# Fitting a nanobody to the helix and strand of a monooxygenase

The surface this nanobody covers is a helix lying beside the exposed edge of a β-strand. It belongs to the target, an antibiotic biosynthesis monooxygenase from Pseudonocardiaceae. Every structure and binding outcome described here is predicted by computer, and none has been measured.

Target sequence: MAVRMTLTMQVGTTDADEFITRCRPAADYAATVEGCLGQAITARDLADGVTEFVITSDWTDRESFHRFETSEEQDRVTAPLAALRRSARMELAEIGAQQ

Starting nanobody: QVQLVESGGGLVQAGGSLRLSCAASGSISSSDYMGWYRQAPGKQRELVAAIVTPNLTIYADSVKGRFTLSRDNAKNTVYLQMNSLKPEDTAVYYCNVKAGGDYWGQGTQVTVSS

Predicted complex (target, then binder):
Amino acid sequence: MAVRMTLTMQVGTTDADEFITRCRPAADYAATVEGCLGQAITARDLADGVTEFVITSDWTDRESFHRFETSEEQDRVTAPLAALRRSARMELAEIGAQQ
Amino acid sequence: QVQLVESGGGLVQAGGSLRLSCAASGSISSSDYMGWYRQAPGKQRELVAAIVTPNLTIYADSVKGRFTLSRDNAKNTVYLQMNSLKPEDTAVYYCNVKAGGDYWGQGTQVTVSS
């Protein structure tokens, strides 16, 4: 069953451009992992100098996403994002049956 | 050593469409950041959409579903297709390329009338 990861993160607006730059290695790595069906990011300015990023990625099944999420390379390429984000919330949801 | 030429702006009624182009010349590769920012009078410049890498395109939430960013690598050109335009989309749109340096176009005016 295909799954969608949705990761919502808040970052100070003055850090938003650097946050986008730090997303490059993570996006490149995810695209190489078998089972990655695509990824997208949106940005929204909130009050009080906060920018909210919503990253989605679609995967053929939970096991494909699990291999990505637990890989040593994923840990390496995403660690620099943690230094900039003030909050993070991740959801994983099935996105319908695929034949 | 990157030069940018923007085109495609203009005046359009709400609900209409425009297609912006940004042609880059000089030292640029298909993996370089190319995108669009906009600035309305009295507001800060804001990101509209960017191809951050070939594997990641970012959109401002306010334009997702209405604007589509694409790249033609043979022409070193990025296109912003703007559909379902609203008066709040009125701004000067700037092409931005990050290719060893940070390069900006001179801007093209988009005006959406109600």

Residues are numbered sequentially along each chain, without an antibody numbering scheme. The target's helix presents Ile20, Arg24, Ala27 and Asp28, and its strand runs from Gln39 to Asp45. The binder meets both mainly through its CDR2 loop. Each mutant is built on the running best, initially the starting design, and compared with it.

## The CDR2 strand and its neighbours

What happens when CDR2 takes the mutation Tyr59→Ile? The mutant ranks higher and becomes the running best. Both residues form backbone hydrogen bonds with the target's Ile41 and Ala43. The binder's Thr57 now also pairs with Ile41, and its Asp61 replaces its Lys64 against the target's Thr42. Isoleucine branches at the β-carbon and favors an extended backbone, so it may help the strands pair.

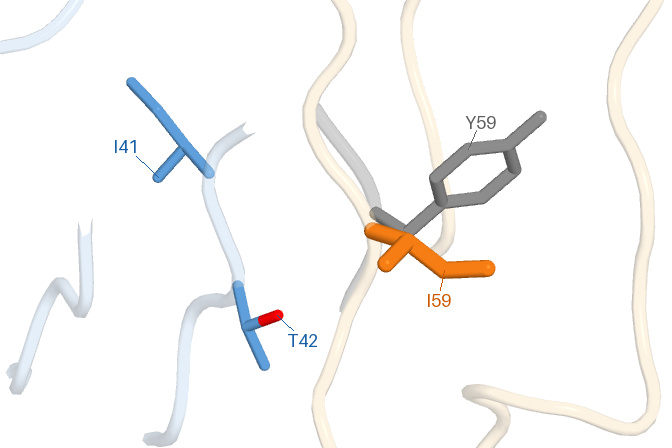
Tyr59→Ile near the target's Ile41 and Thr42, with the old side chain gray, the new one orange and target residues blue. These views use one predicted model apiece and draw its polar contacts as dashes; the description keeps to bonds found in a majority of the models.

How do Thr53→Ala and Thr57→Leu fare together in CDR2? They underperform in silico and are dropped. Ala53 still touches the target's Arg24 but has no hydroxyl to bond with its Asp28. Leu57 preserves the backbone pairing, while the binder's Asn55 loses a backbone hydrogen bond to the target's Gln39. Either mutation could be responsible.

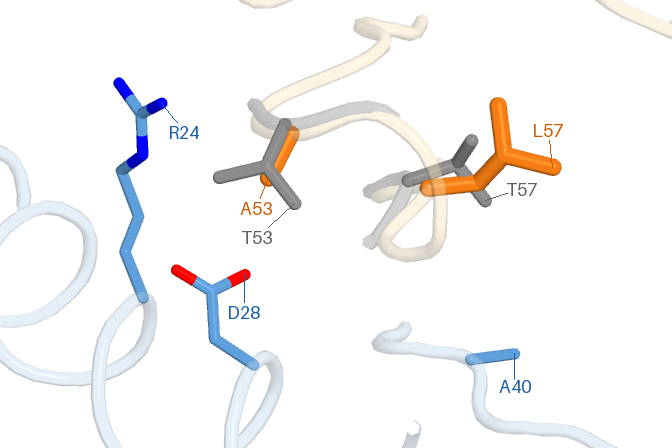
Thr53→Ala and Thr57→Leu with the target's Arg24, Asp28 and Ala40.

What comes of removing one carbon from CDR2 with Ile58→Val? The predicted effect is positive, and this mutant is the new running best. Isoleucine touches the target's Ile20, Ile41 and Ala43, whereas valine gives up Ala43 and keeps the others. The shorter side chain may sit more comfortably in this hydrophobic space between helix and strand.

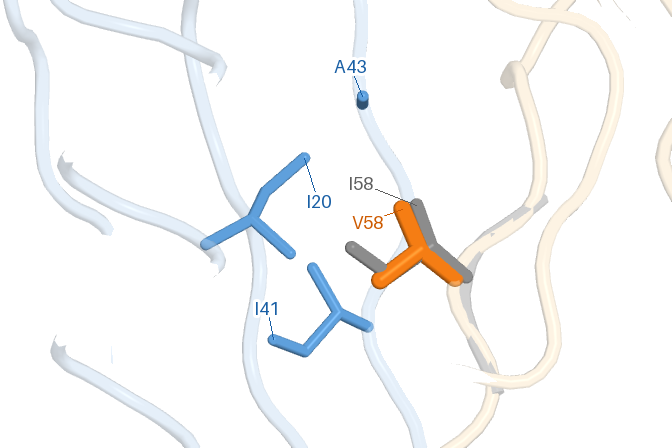
Ile58→Val among the target's Ile20, Ile41 and Ala43.

And the CDR2 pair Ala50→Val and Thr53→Val? This mutant ranks far lower and is discarded. Position 50 has no consistent contact with the target in either form. Val53 stays against the target's Arg24 but cannot hydrogen bond to its Asp28, and the binder's Asn55, Leu56 and Lys64 also lose contacts. Extra bulk at 50 might displace the loop from within, although neither mutation is isolated.

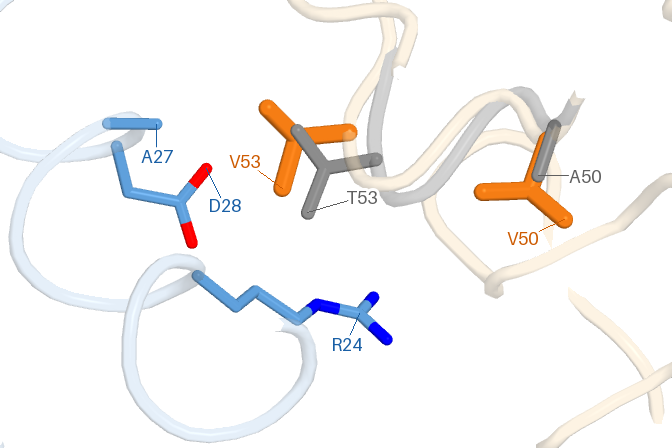
Thr53→Val and Ala50→Val with the target's Arg24, Ala27 and Asp28.

## The loop facing the helix

How does the design respond to Val52→Ile in CDR2? It ranks lower, so valine stays. Isoleucine keeps the contact with the target's Ile20 and the backbone hydrogen bond to its Arg24, and now rests against Arg24 too. However, the binder's Thr53, Asn55 and Leu56 lose their links to the target's Asp28, Gln39 and Cys23, respectively. The added carbon seems to shift this version of the loop.

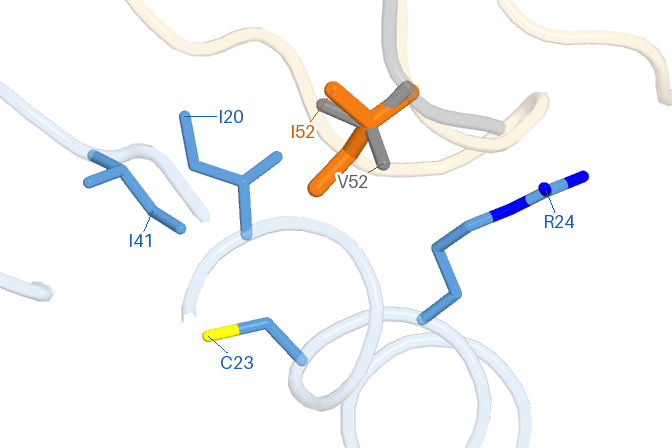
Val52→Ile beside the target's Ile20, Cys23, Arg24 and Ile41.

What if Val52→Ile comes with Ser31→Asn in CDR1? The predicted effect is again negative, and neither is kept. Asn31 makes the same backbone hydrogen bond to the target's Arg24 as serine. The contacts gained and lost match those of Ile52 alone, which suggests that asparagine contributes little either way.

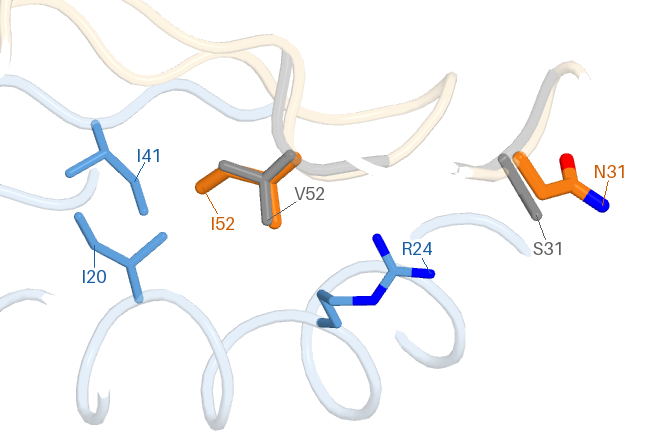
Val52→Ile and Ser31→Asn with the target's Ile20, Arg24 and Ile41.

What does Leu56→Tyr do in CDR2? It underperforms badly in silico and is rejected. Leucine nestles among the target's Cys23, Ala27, Ala40 and Ile41, but with tyrosine the complex cannot be modelled reliably. A rigid ring tipped with a hydroxyl is probably too large for this mostly nonpolar hollow.

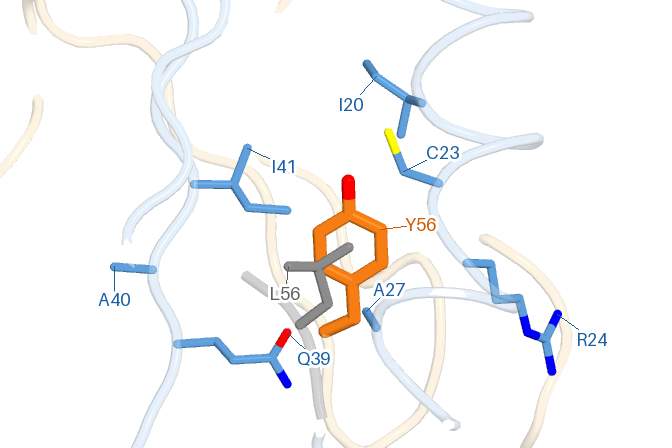
Leu56→Tyr amid the target's Ile20, Cys23, Arg24, Ala27 and Gln39 to Ile41.

And a smaller residue there, Leu56→Val? The mutant ranks about level with the running best, which is retained. Valine keeps the target's Ala27 and Ile41 and exchanges Cys23 and Ala40 for Gln39. The binder also loses the hydrogen bonds from Thr53 to Asp28 and Asn55 to Gln39, along with the contact from Val58 to Ile20. The contacts do not explain why this costs so little, but those hydrogen bonds appear dispensable here.

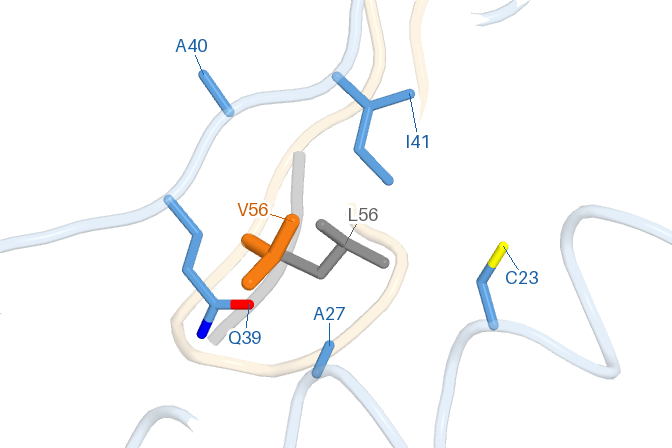
Leu56→Val with the target's Cys23, Ala27, Gln39, Ala40 and Ile41.

What follows from Val52→Trp together with Thr53→Glu? The predicted effect is strongly negative, and both are dropped. The original residues lie against the target's helix at Ile20 and Arg24, while the mutant has no dependable placement. Tryptophan may be too bulky, and glutamate may be repelled by the target's Asp28, but their effects cannot be separated.

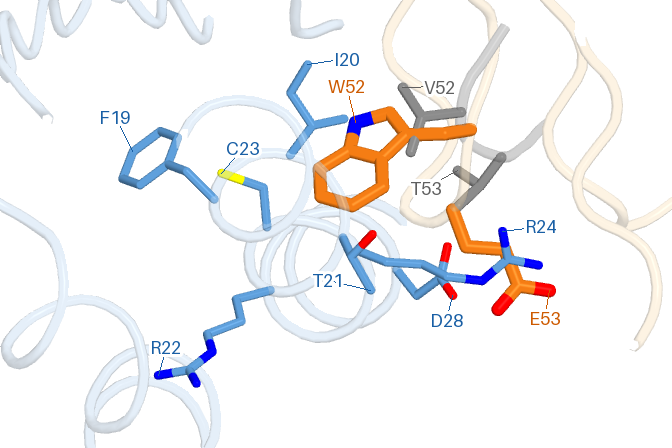
Val52→Trp and Thr53→Glu laid onto the earlier design's pose, beside the target's Phe19 to Arg24 and Asp28.

## CDR1 and CDR2 side by side

How does Tyr33→Met in CDR1 combine with Leu56→Val? The pair outperforms the running best in silico, and both mutations are carried forward. Tyrosine only grazes the target's Ile20 and Arg24, whereas flexible methionine settles against both. Val56 makes the same contacts as it did alone, the binder's Thr53 and Asn55 again lose hydrogen bonds, and Asn55 leaves the target's Ala31. Since Val56 alone was neutral, Met33 probably supplies the gain, by itself or in concert with valine.

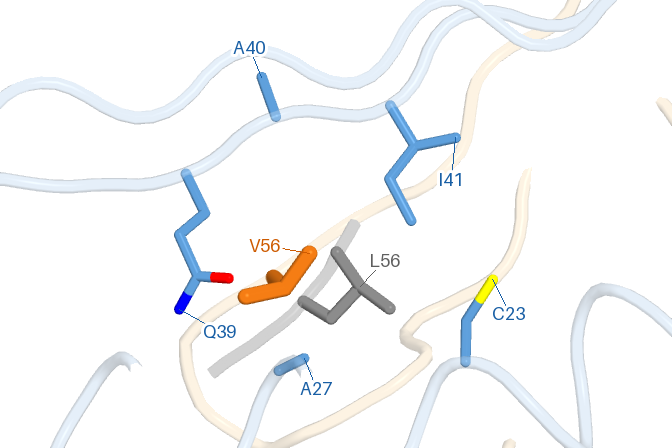
Leu56→Val, one mutation of the pair, with the target's Cys23, Ala27, Gln39, Ala40 and Ile41.

On this background, what do Val52→Ile and Thr53→Val do? Their predicted effect is about neutral, and they are not adopted. Ile52 holds on to the target's Arg24 but leaves its Ile20. Val53 touches the target's Arg24 and Asp28, as threonine does, and adds Ala27. Thr53 no longer has a hydrogen bond to lose, which may make its similarly shaped replacement easier to accept.

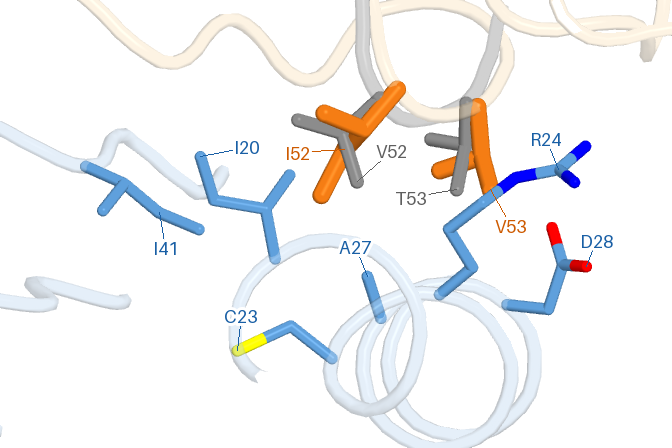
Val52→Ile and Thr53→Val with the target's Ile20, Cys23, Arg24, Ala27, Asp28 and Ile41.

What about Thr53→Val paired with Val56→Arg? The mutant ranks much lower and is set aside. No trustworthy complex emerges to compare with the old contacts, which include Val56 against the target's Ala27, Gln39 and Ile41. Val53 was tolerated in the previous pair, so suspicion falls on arginine, a long, charged residue in a hydrophobic site.

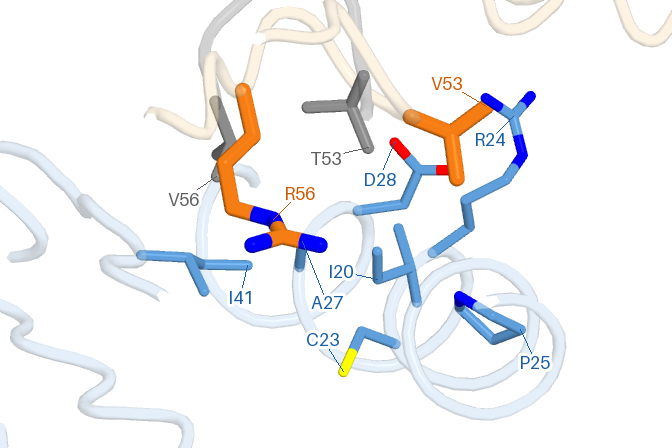
Val56→Arg and Thr53→Val laid onto the earlier design's pose, with the target's Ile20, Cys23, Arg24, Pro25, Ala27, Asp28 and Ile41.

How does arginine fare at the other position, as Thr53→Arg? It underperforms heavily in silico, and threonine remains. Threonine fits against the target's Arg24 and Asp28, but the mutant's position on the target is uncertain. A salt bridge to Asp28 is tempting to imagine, yet the site may be too cramped, and Arg24 carries a like charge.

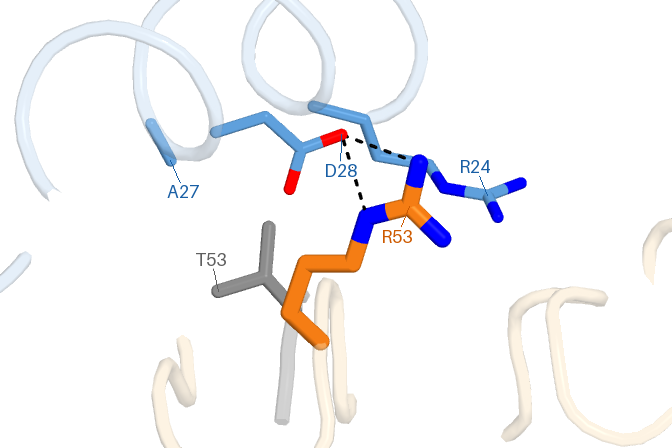
Thr53→Arg near the target's Arg24, Ala27 and Asp28.

## Across the helix and strand

What happens if CDR2 regains its original residue through Val58→Ile? The predicted effect is large and negative, so valine stays. Isoleucine retains the target's Ile20 and Ile41 and reaches its Ala43 and Phe53, while the binder's Val52 loses Ile20. More contact need not mean a better fit, and the longer side chain may wedge the loop away from the helix.

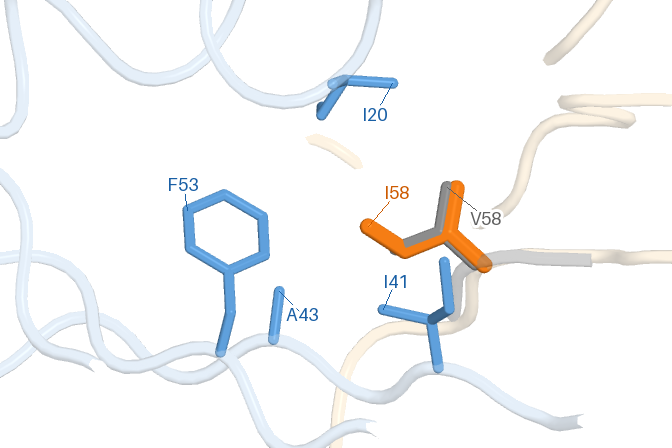
Val58→Ile among the target's Ile20, Ile41, Ala43 and Phe53.

How does Ser29→Phe in CDR1 do alongside Thr53→Val? The mutant ranks about the same and is not taken up. Neither residue at 29 engages the target steadily, and Val53 again adds the target's Ala27 to Arg24 and Asp28. This second neutral result with Val53 points toward Ala50→Val, or the different background, as the cause of the earlier steep drop.

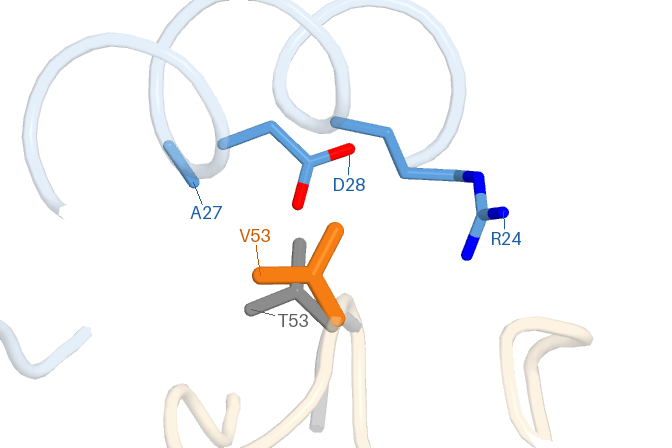
Thr53→Val, one mutation of the pair, with the target's Arg24, Ala27 and Asp28.

What is the effect of Ser31→Thr in CDR1? In silico there is little to choose between them, and serine is retained. Both reach the target's Arg24 through a backbone hydrogen bond, which an extra methyl group apparently leaves undisturbed.

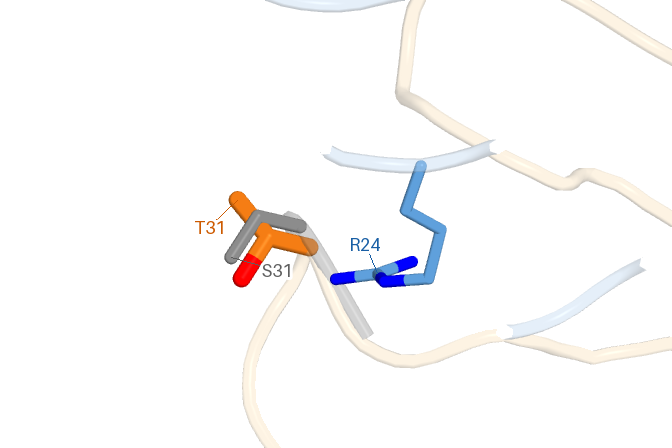
Ser31→Thr beside the target's Arg24.

And a flexible side chain in CDR2, with Val58→Met? It ranks far lower and is discarded. Methionine touches the target's Ala43 as well as Ile20 and Ile41, and the binder's Lys64 replaces its Asp61 against the target's Thr42. Both residues that reach Ala43 fare worse than valine, suggesting that space here is tight.

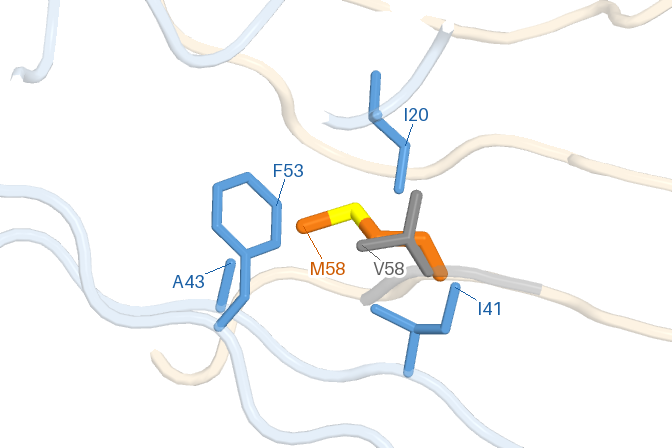
Val58→Met with the target's Ile20, Ile41, Ala43 and Phe53.

What does the polar mutation Thr53→Asn bring to CDR2? The design underperforms in silico, so threonine is kept. Asparagine hydrogen bonds to the target's Asp28 but gives up threonine's close fit against Arg24 and Asp28. The binder's Met33, Leu47 and Val58 gain contacts, while its Val52, Val56 and Asp61 lose some. The new bond apparently fails to repay this rearrangement.

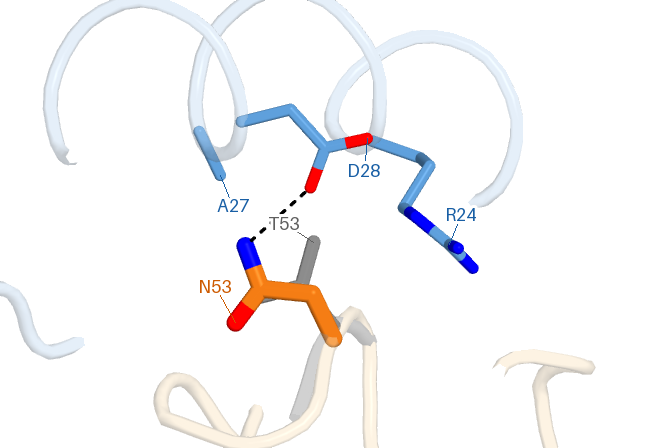
Thr53→Asn with the target's Arg24, Ala27 and Asp28.

How does Val56→Ile compare? The predicted effect is roughly nil, and the running best is unchanged. Isoleucine adds the target's Ala40 to Ala27, Gln39 and Ile41. The binder's Thr53 and Asn55 gain hydrogen bonds to the target's Asp28, and Asn55 touches its Ala31. Meanwhile the binder's Met33 leaves Arg24 and its Val58 leaves Ile20, so gains and losses may cancel.

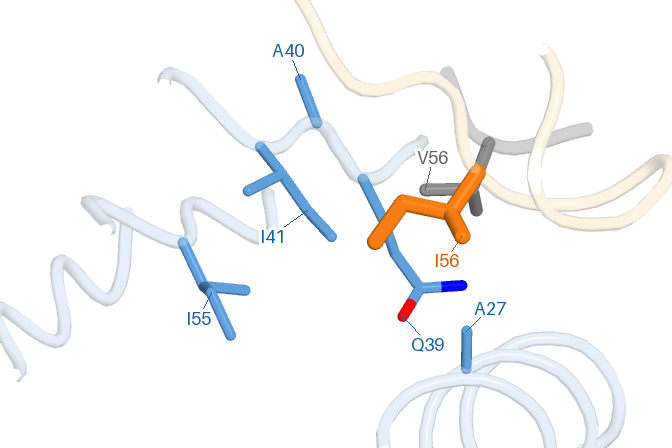
Val56→Ile with the target's Ala27, Gln39, Ala40, Ile41 and Ile55.

## What this target wants

The best design carries Tyr33→Met, Leu56→Val, Ile58→Val and Tyr59→Ile. It ranks far higher than the starting nanobody, and its interface is predicted with confidence.

Final nanobody: QVQLVESGGGLVQAGGSLRLSCAASGSISSSDMMGWYRQAPGKQRELVAAIVTPNVTVIADSVKGRFTLSRDNAKNTVYLQMNSLKPEDTAVYYCNVKAGGDYWGQGTQVTVSS

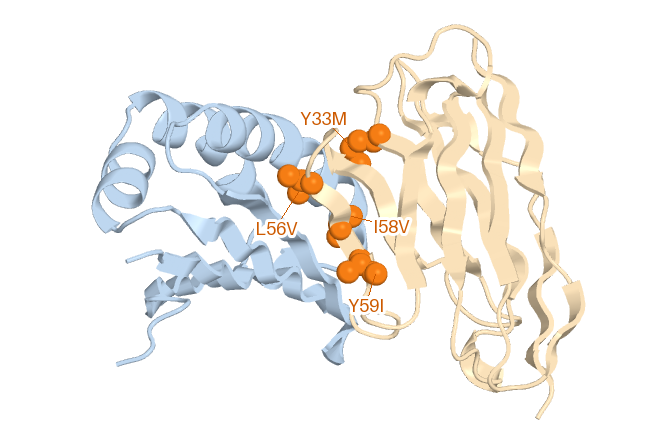
The final complex, with the target pale blue, the binder pale orange and side chains that differ from the start as orange spheres.

The predictions favor a binder that pairs its backbone with the target's strand, using Thr57, Ile59 and Asp61 against Ile41 and Ala43. Isoleucine serves better than tyrosine at 59. Between strand and helix, they favor compact hydrophobic residues: valine at 58, and valine, leucine or isoleucine at 56.

Against the helix, the binder's Met33 and Val52 cover the target's Ile20 and Arg24, and the backbone at 31 and 52 bonds to Arg24. Serine and threonine do equally well at 31. Position 53 suits a small branched residue, preferably threonine, and hydrogen bonding to the target's Asp28 appears optional. In the framework, Tyr37 bonds to the target's Asp17 and Glu46 lies near its like-charged Asp45, but neither position was varied.

The predictions argue against anything larger than valine at 58, tyrosine at 56, and arginine or asparagine at 53. Ile52 brings no benefit. Val50, Trp52, Glu53 and Arg56 are also suspect, though each appears only in a double mutant. On this surface, a close fit that preserves the strand pairing is predicted to matter more than extra contacts.